Interviewer: The target is an ArnR1-like winged helix-turn-helix domain-containing protein from Nitrosocosmicus.

Target sequence: MSGTSSFESDEESERKVRSIILAHLYMQKREKQDKVSFQEIEDIVSSMDQSYLKLDLGKLWNNSNLVKITDSNEFTITDEGMAEEEKRIKENRIID

Starting minibinder: MKISLSAKQILKLVAKLKKDLDKSKTEKEFKAKIKEIKSKAKKKYDDETVSVIIPYLDFFLDLFRRKLAENN

Modelled complex:
């Protein structure tokens, strides 16, 4: 998988998908839902684009400390993930 | 005073926004609509809700750009 314009575009798209999922997990944690099922994440992804249903959702987080996948295939946001999303919320306030 | 949306309500909202945005004919029109949506959302919704909506809008623009490239 040597670098190409296509490869870089796919990586940017995956980064955006991770960002959206992180934001939803943050909101659900604040709604006192600590664990989010694989199906709930698929619903989020399908709301973005049907073509992303084939994305390996487990693989998205393999090298990340922001989100953990439990033995029960549930997604849980870590303290590091909560802090990262809070940082992004502050950055969004500045981008007026 | 600002409205807070649940995760489920945000999913419904962004689906509706995508449908409207996808009616755009040019990238310039799409971006102008995004700017308007961001401005209105910041006035209506709390910061946490806005922070979820914004990444969706950026992603929708990326998808729109890909569709334009495919049609050319």
């Amino acid at each position: 998988m040597s670098g190409t314009s296509s490869f870089e575009s796919d990586e940017e798209s995956e980064r955006k998908v991770r960002s959206i999922i992180l934001a939803h997990l943050y909101m659900q944690k604040r709604e006192k839902q600590d664990k989010v099922s694989f199906q709930e994440i698929e619903d989020i992804v399908s709301s973005m684009d049907q073509s992303y249903l084939k994305l390996d959702l487990g693989k998205l987080w393999n090298n990340s400390n922001l989100v953990k996948i439990t033995d029960s295939n549930e997604f849980t946001i870590t303290d590091e993930g909560m802090a990262e999303e809070e940082k992004r919320i502050k950055e969004n306030r500045i981008i007026d | 005073m600002k409205i807070s949306l649940s995760a489920k309500q945000i999913l419904k909202l962004v689906a509706k926004l995508k449908k409207d945005l996808d009616k755009s004919k040019t990238e310039k029109e799409f971006k102008a609509k995004i700017k308007e949506i961001k401005s209105k959302a910041k006035k209506k919704y709390d910061d946490e809700t806005v922070s979820v909506i914004i990444p969706y809008l950026d992603f929708f623009l990326d998808l729109f750009r890909r569709k334009l490239a495919e049609n050319n």

Designer: Every structure and outcome here is computed, and none is measured.

Interviewer: The first trial swaps the binder's aspartate 47 to tryptophan. What is the net effect on binding?

Designer: A predicted loss. Asp47, in helix 3, forms a salt bridge with the target's Arg93. Tryptophan lies against Asn92 and Arg93 and hydrogen-bonds to the Ile89 backbone, but that apparently cannot replace the charge pairing.

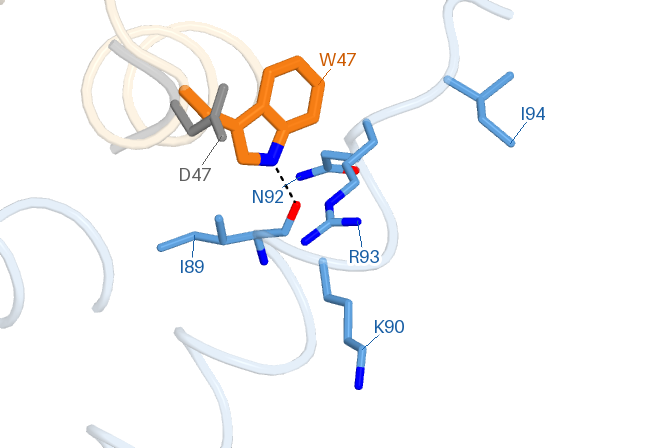
Aspartate 47 to tryptophan near the target's Ile89, Asn92 and Arg93, with the old side chain gray, the new one orange and target residues blue. Here and below, any dashes link polar atoms that lie close in one sampled model; some don't hold up in repeat predictions, and the text doesn't count them.

Interviewer: Does leucine 5 to phenylalanine compromise recognition?

Designer: No, predicted recognition is essentially unaffected. Either side chain at this loop position only grazes the target's Met27 and Glu31. Leu5 stays.

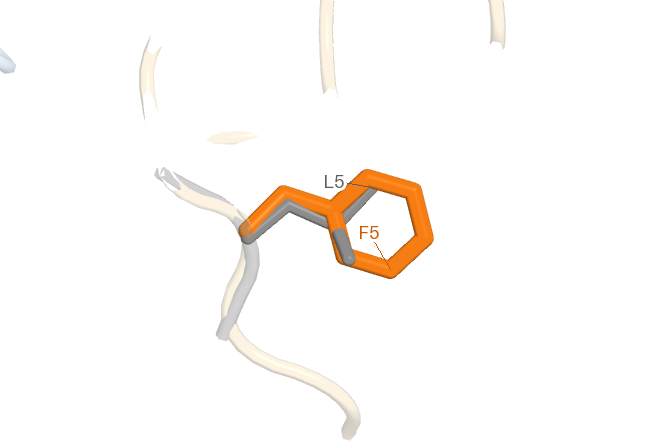
Leucine 5 to phenylalanine, with no target residue close enough to draw.

Interviewer: I need a binder at least as good as the baseline. Does combining leucine 11 to phenylalanine, lysine 18 to glutamine and tyrosine 56 to leucine clear that bar?

Designer: No, it is predicted to fall far short, with no reliable placement on the target. In the baseline, Leu11 rests on the target's His24 and Ile44, Lys18 is marginal, and Tyr56 contacts Ile20, His24 and Met48. This trial cannot single out one swap.

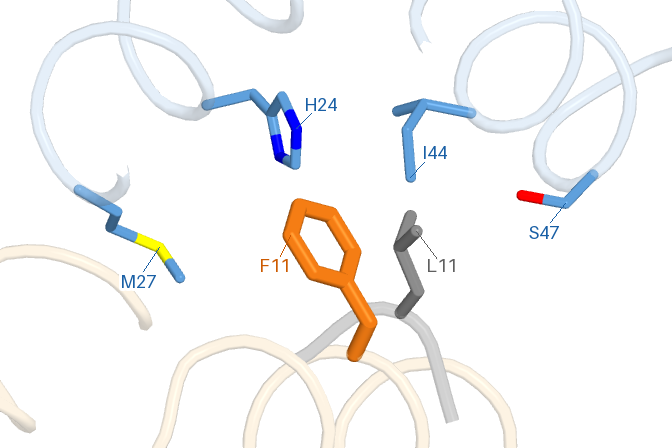
Leucine 11 to phenylalanine beside the target's His24, Met27, Ile44 and Ser47.

Interviewer: Which way does affinity move with glutamate 48 to tyrosine?

Designer: Sharply downward, in the prediction. Glu48, in helix 3, forms a salt bridge with the target's Arg30. Tyrosine trades that for packing against Met27 and Arg30, where its large, rigid ring may fit poorly.

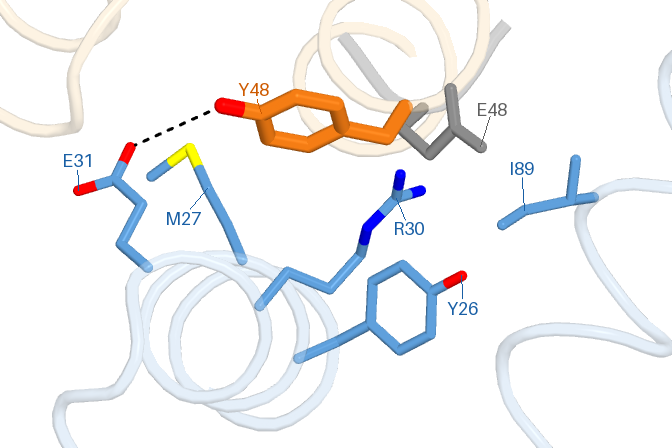
Glutamate 48 to tyrosine near the target's Tyr26, Met27 and Arg30.

Interviewer: Is lysine 18 to asparagine enhancing, neutral or detrimental?

Designer: Neutral, as modelled. Lys18, in helix 1, only brushes the target's Ser47 and Met48, so little seems lost when the shorter asparagine makes no lasting contact. The baseline stands.

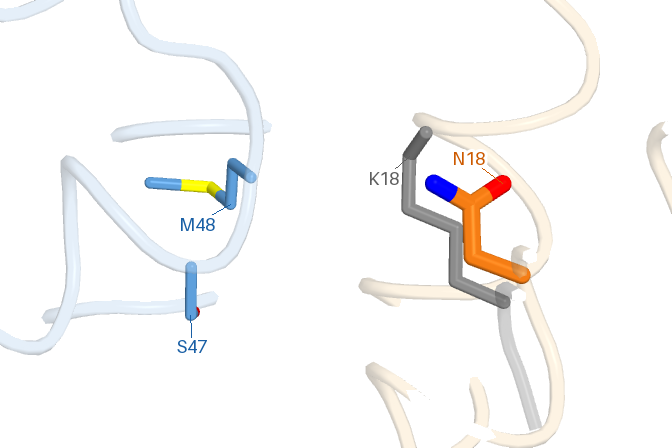
Lysine 18 to asparagine near the target's Ser47 and Met48.

Interviewer: What is the net effect of aspartate 47 to leucine?

Designer: A loss in predicted binding. Leucine sits against the target's Ile89 and Arg93 but cannot form a salt bridge. With both uncharged replacements doing worse, the negative charge probably matters.

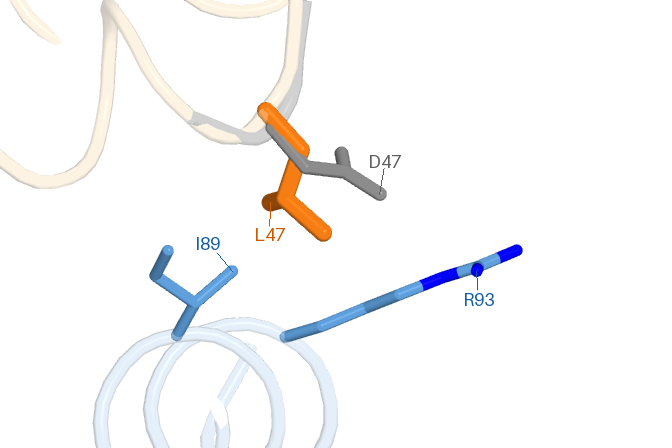
Aspartate 47 to leucine beside the target's Ile89 and Arg93.

Interviewer: Do lysine 18 to threonine, valine 52 to asparagine and arginine 66 to threonine together compromise recognition?

Designer: Yes, severely in the prediction, which finds no dependable complex. Val52 normally nestles against the target's Ala23, His24 and Met27, while Arg66 hydrogen-bonds to Ser13 and Tyr52. Burying a polar asparagine or losing arginine's reach could each hurt, but the effects are inseparable here.

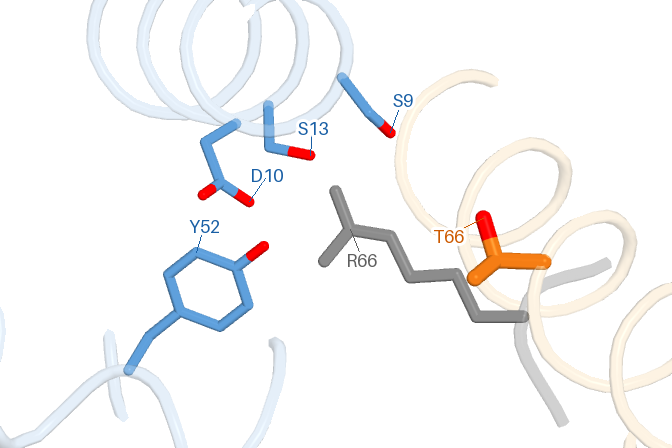
Arginine 66 to threonine, laid onto the earlier design's pose, near the target's Asp10, Ser13 and Tyr52.

Interviewer: Does alanine 7 to valine at least equal the baseline?

Designer: Yes, it is expected to match it. Both side chains touch the target's Gln28 from helix 1. A backbone hydrogen bond to Glu31 disappears, while the binder's Arg66 gains a salt bridge to Asp10. Ala7 stays.

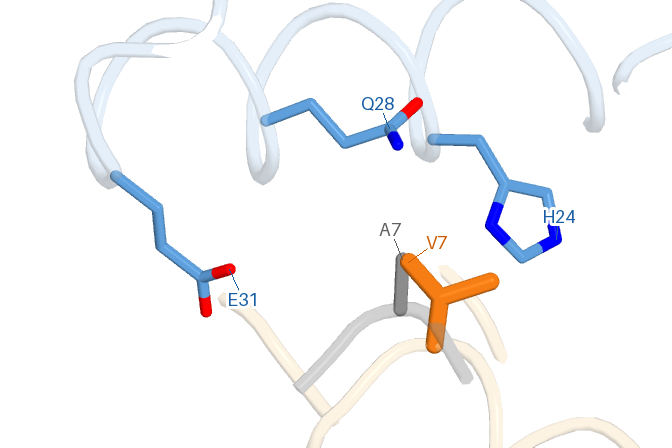
Alanine 7 to valine near the target's His24, Gln28 and Glu31.

Interviewer: Where does affinity go with glutamate 48 to isoleucine?

Designer: Upward, by prediction. The salt bridge goes, but isoleucine packs against the target's Tyr26, Met27 and Arg30. That patch seems to suit a compact hydrophobic side chain better than a charge or a ring. Ile48 joins the baseline.

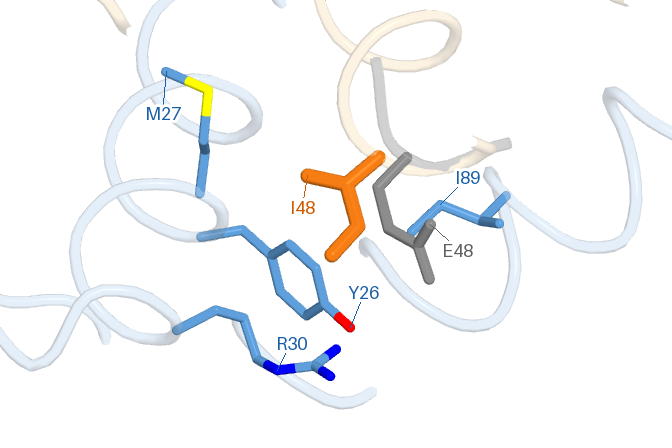
Glutamate 48 to isoleucine among the target's Tyr26, Met27, Arg30 and Ile89.

Interviewer: How would you classify isoleucine 10 to arginine?

Designer: Strongly detrimental, as computed, with no trustworthy binding pose. Ile10, in helix 1, now leans on the target's Met27, and a long, charged side chain is probably hard to accommodate there.

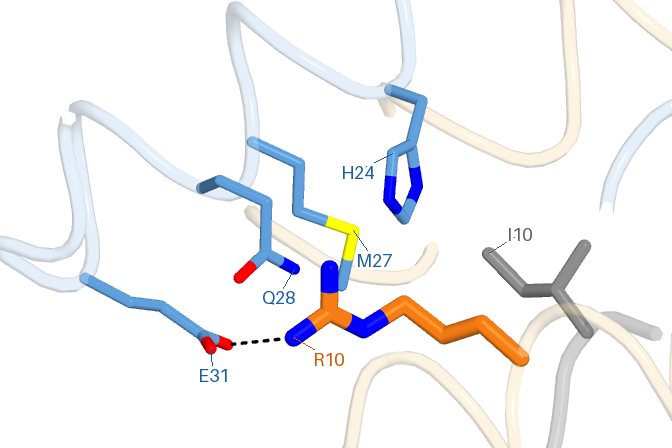
Isoleucine 10 to arginine near the target's His24, Met27, Gln28 and Glu31.

Interviewer: What does arginine 66 to proline do to binding overall?

Designer: The prediction is a net loss. The hydrogen bonds to the target's Ser13 and Tyr52 vanish with nothing in their place. Proline may also disturb the end of helix 3.

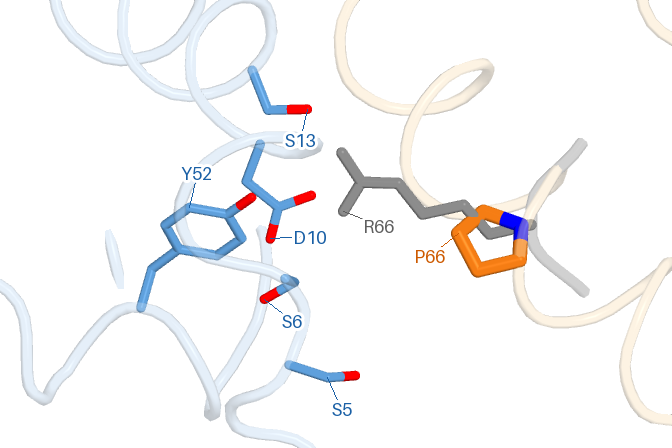
Arginine 66 to proline near the target's Asp10, Ser13 and Tyr52.

Interviewer: Does isoleucine 10 to leucine compromise recognition?

Designer: No, modelled recognition hardly changes. Leucine gives up the target's Met27 and just skims His24. Set beside the arginine result, this suggests that hydrophobic character and modest size matter more than the exact contact. Ile10 stays.

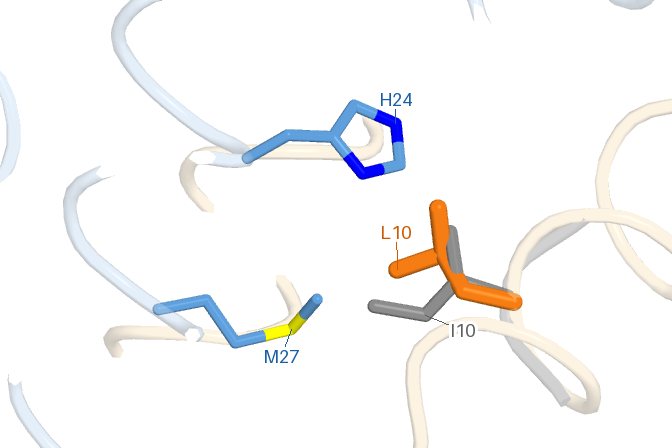
Isoleucine 10 to leucine beside the target's His24 and Met27.

Interviewer: Take isoleucine 48 to glutamate, valine 52 to threonine and tyrosine 56 to isoleucine. Does that variant reach the baseline?

Designer: No, it is predicted to fall well below it. Glu48 recovers its salt bridge to the target's Arg30 but leaves Tyr26 and Met27. Both Thr52 and Ile56 lose His24, and tyrosine's hydrogen bonds go too. Undoing a favorable swap probably contributes, though each share is unknown.

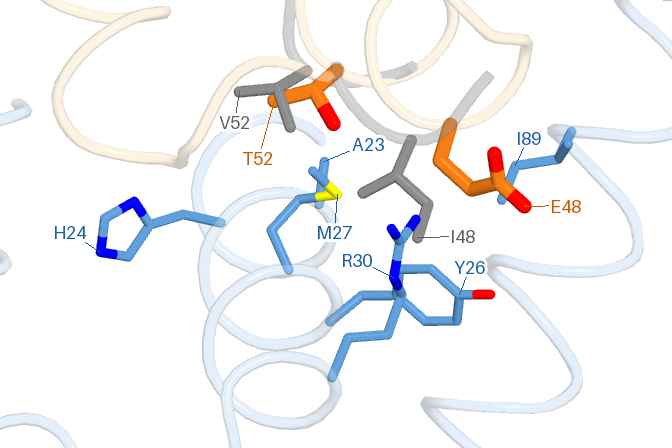
Isoleucine 48 to glutamate and valine 52 to threonine near the target's Ala23, His24, Tyr26, Met27 and Arg30.

Interviewer: Which direction does affinity take with tyrosine 56 to leucine alone?

Designer: Steeply downward, as predicted, and no convincing complex emerges. From helix 3, Tyr56 fits among the target's Ile20, His24 and Met48 and hydrogen-bonds to His24 and Ser47. Leucine lacks both the broad ring and the hydroxyl. This swap could by itself account for the earlier three-swap result that included it.

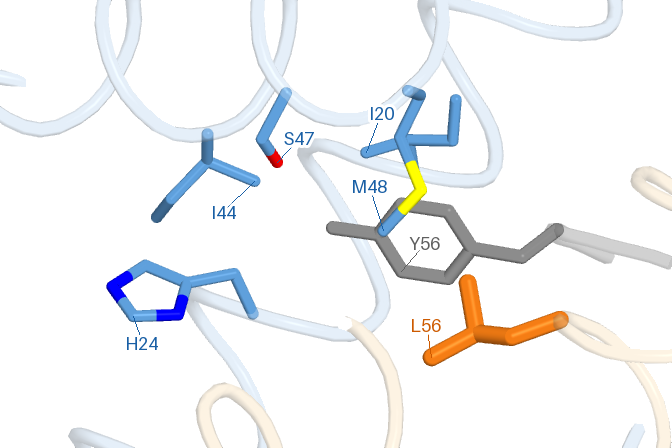
Tyrosine 56 to leucine among the target's Ile20, His24, Ile44, Ser47 and Met48.

Interviewer: How do you classify leucine 11 to phenylalanine with serine 51 to glutamate and isoleucine 54 to leucine?

Designer: Very detrimental, in the model. Phe11 presses more closely on the target's Ile44 and Ser47, while Leu54 draws back from Asn92. Glu51 loses serine's hydrogen bond to the target's Glu85 and may repel that acid. No individual swap can be blamed.

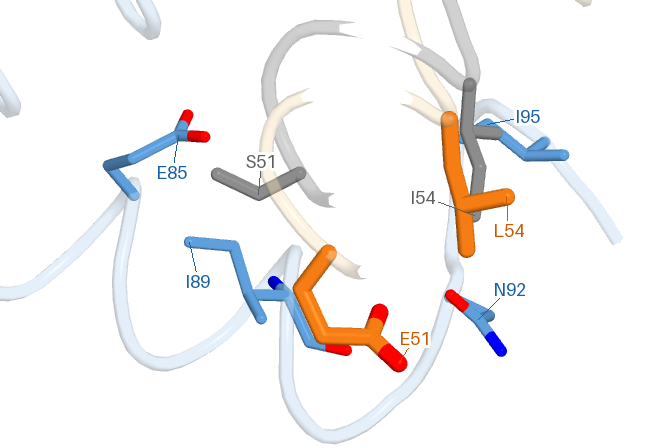
Serine 51 to glutamate and isoleucine 54 to leucine near the target's Glu85, Ile89 and Asn92.

Interviewer: What is the net effect of valine 52 to alanine?

Designer: A predicted gain. Valine sits against the target's Ala23, His24 and Met27, whereas alanine only grazes Ala23 and Met27. The binder's Ile48 gains the target's Ile89, but Tyr56 loses His24 and Ser51 loses Glu85. These contacts do not readily explain the gain, though a smaller side chain may let helix 3 settle better. Ala52 joins the baseline.

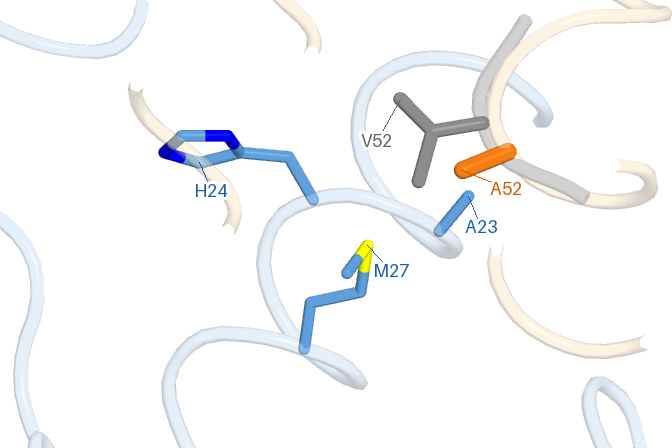
Valine 52 to alanine facing the target's Ala23, His24 and Met27.

Interviewer: Is recognition compromised by lysine 42 to alanine?

Designer: No, it is predicted to hold steady. Lys42, in helix 2, hydrogen-bonds to the target's Asn92 backbone and pairs with Asp96, and alanine does neither. Those interactions with the target's tail may be too exposed or mobile to matter much. Lys42 stays.

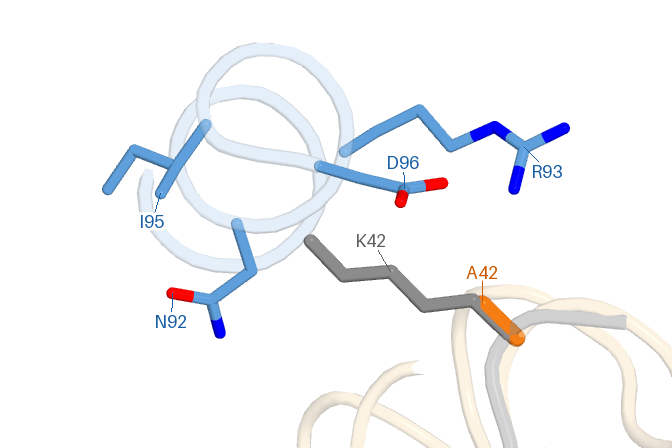
Lysine 42 to alanine near the target's Asn92, Ile95 and Asp96.

Interviewer: Does combining alanine 15 to leucine, phenylalanine 30 to alanine and phenylalanine 59 to leucine clear the baseline's bar?

Designer: Yes, and the prediction has it surpassing it. Leu15 reaches from helix 1 to the target's Met48, which alanine did not. Leu59, in helix 3, keeps phenylalanine's contacts with Lys16, Val17, Ile20, Met48 and Tyr52 and adds Ser13. The binder's position 30 has no stable target contact either way. Better hydrophobic packing is plausible, but the credit belongs to the set, and all three swaps enter the baseline.

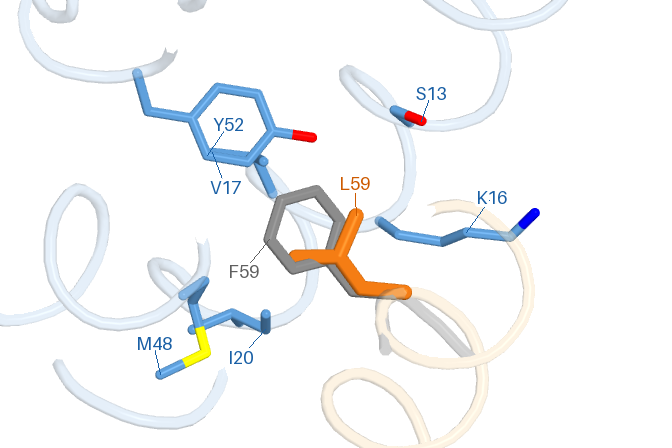
Phenylalanine 59 to leucine among the target's Ser13, Lys16, Val17, Ile20, Met48 and Tyr52.

Interviewer: Which way does affinity move with isoleucine 48 to valine, leucine 59 to isoleucine and leucine 63 to lysine?

Designer: Downward, as computed. Val48 keeps isoleucine's partners, but Ile59 loses the target's Ser13, Val17 and Met48, and Lys63 abandons Met48, Asp49 and Tyr52. Thinner hydrophobic packing is a likely cause, though the swaps are not separated. The baseline stands.

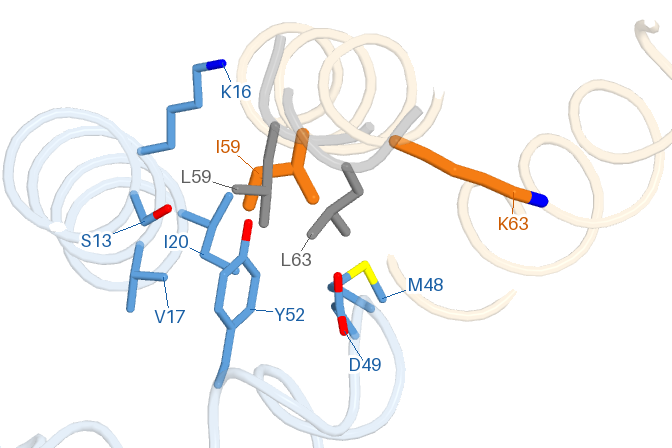
Leucine 59 to isoleucine and leucine 63 to lysine near the target's Val17, Ile20, Met48, Asp49 and Tyr52.

Interviewer: Which design comes out best overall?

Designer: The one carrying Leu15, Ala30, Ile48, Ala52 and Leu59. It is predicted to bind far better than the starting design, with a confidently modelled interface.

Final sequence: MKISLSAKQILKLVLKLKKDLDKSKTEKEAKAKIKEIKSKAKKKYDDITVSAIIPYLDLFLDLFRRKLAENN

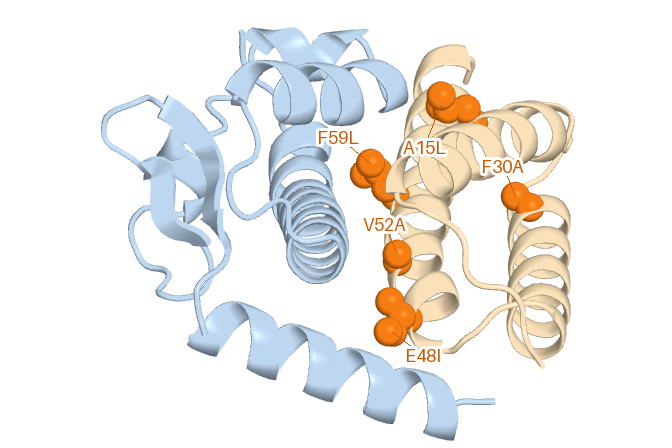
The final complex, with the target pale blue, the binder pale orange and side chains that differ from the start as orange spheres.

Interviewer: What does this target want from a binder?

Designer: The predictions favor a largely hydrophobic face on helix 3, supported by helix 1. The binder's Tyr56 is central, lying against the target's Ile20, Ile44 and Met48. Its ring may matter more than its hydrogen bond to His24, which the best design lacks. The binder's Leu15, Leu59, Phe60 and Leu63 also gather around the target's Met48, although their separate contributions are untested.

Along the binder, the predictions favor a compact hydrophobic residue at 48, a small one at 52, and isoleucine or leucine at 10. They also favor keeping Asp47 opposite the target's Arg93, and Arg66, which ends up paired with the target's Asp49. Salt bridges are not equally valuable, since those from binder positions 42 and 48 appear dispensable. Positions 5, 7, 18 and 42 tolerate the single swaps tried there.

The changes predicted to hurt are arginine at 10, uncharged bulk at 47, tyrosine at 48, leucine at 56 and proline at 66. Glutamate at 51, polar residues at 52 and lysine at 63 also deserve caution, though that evidence comes only from combined swaps.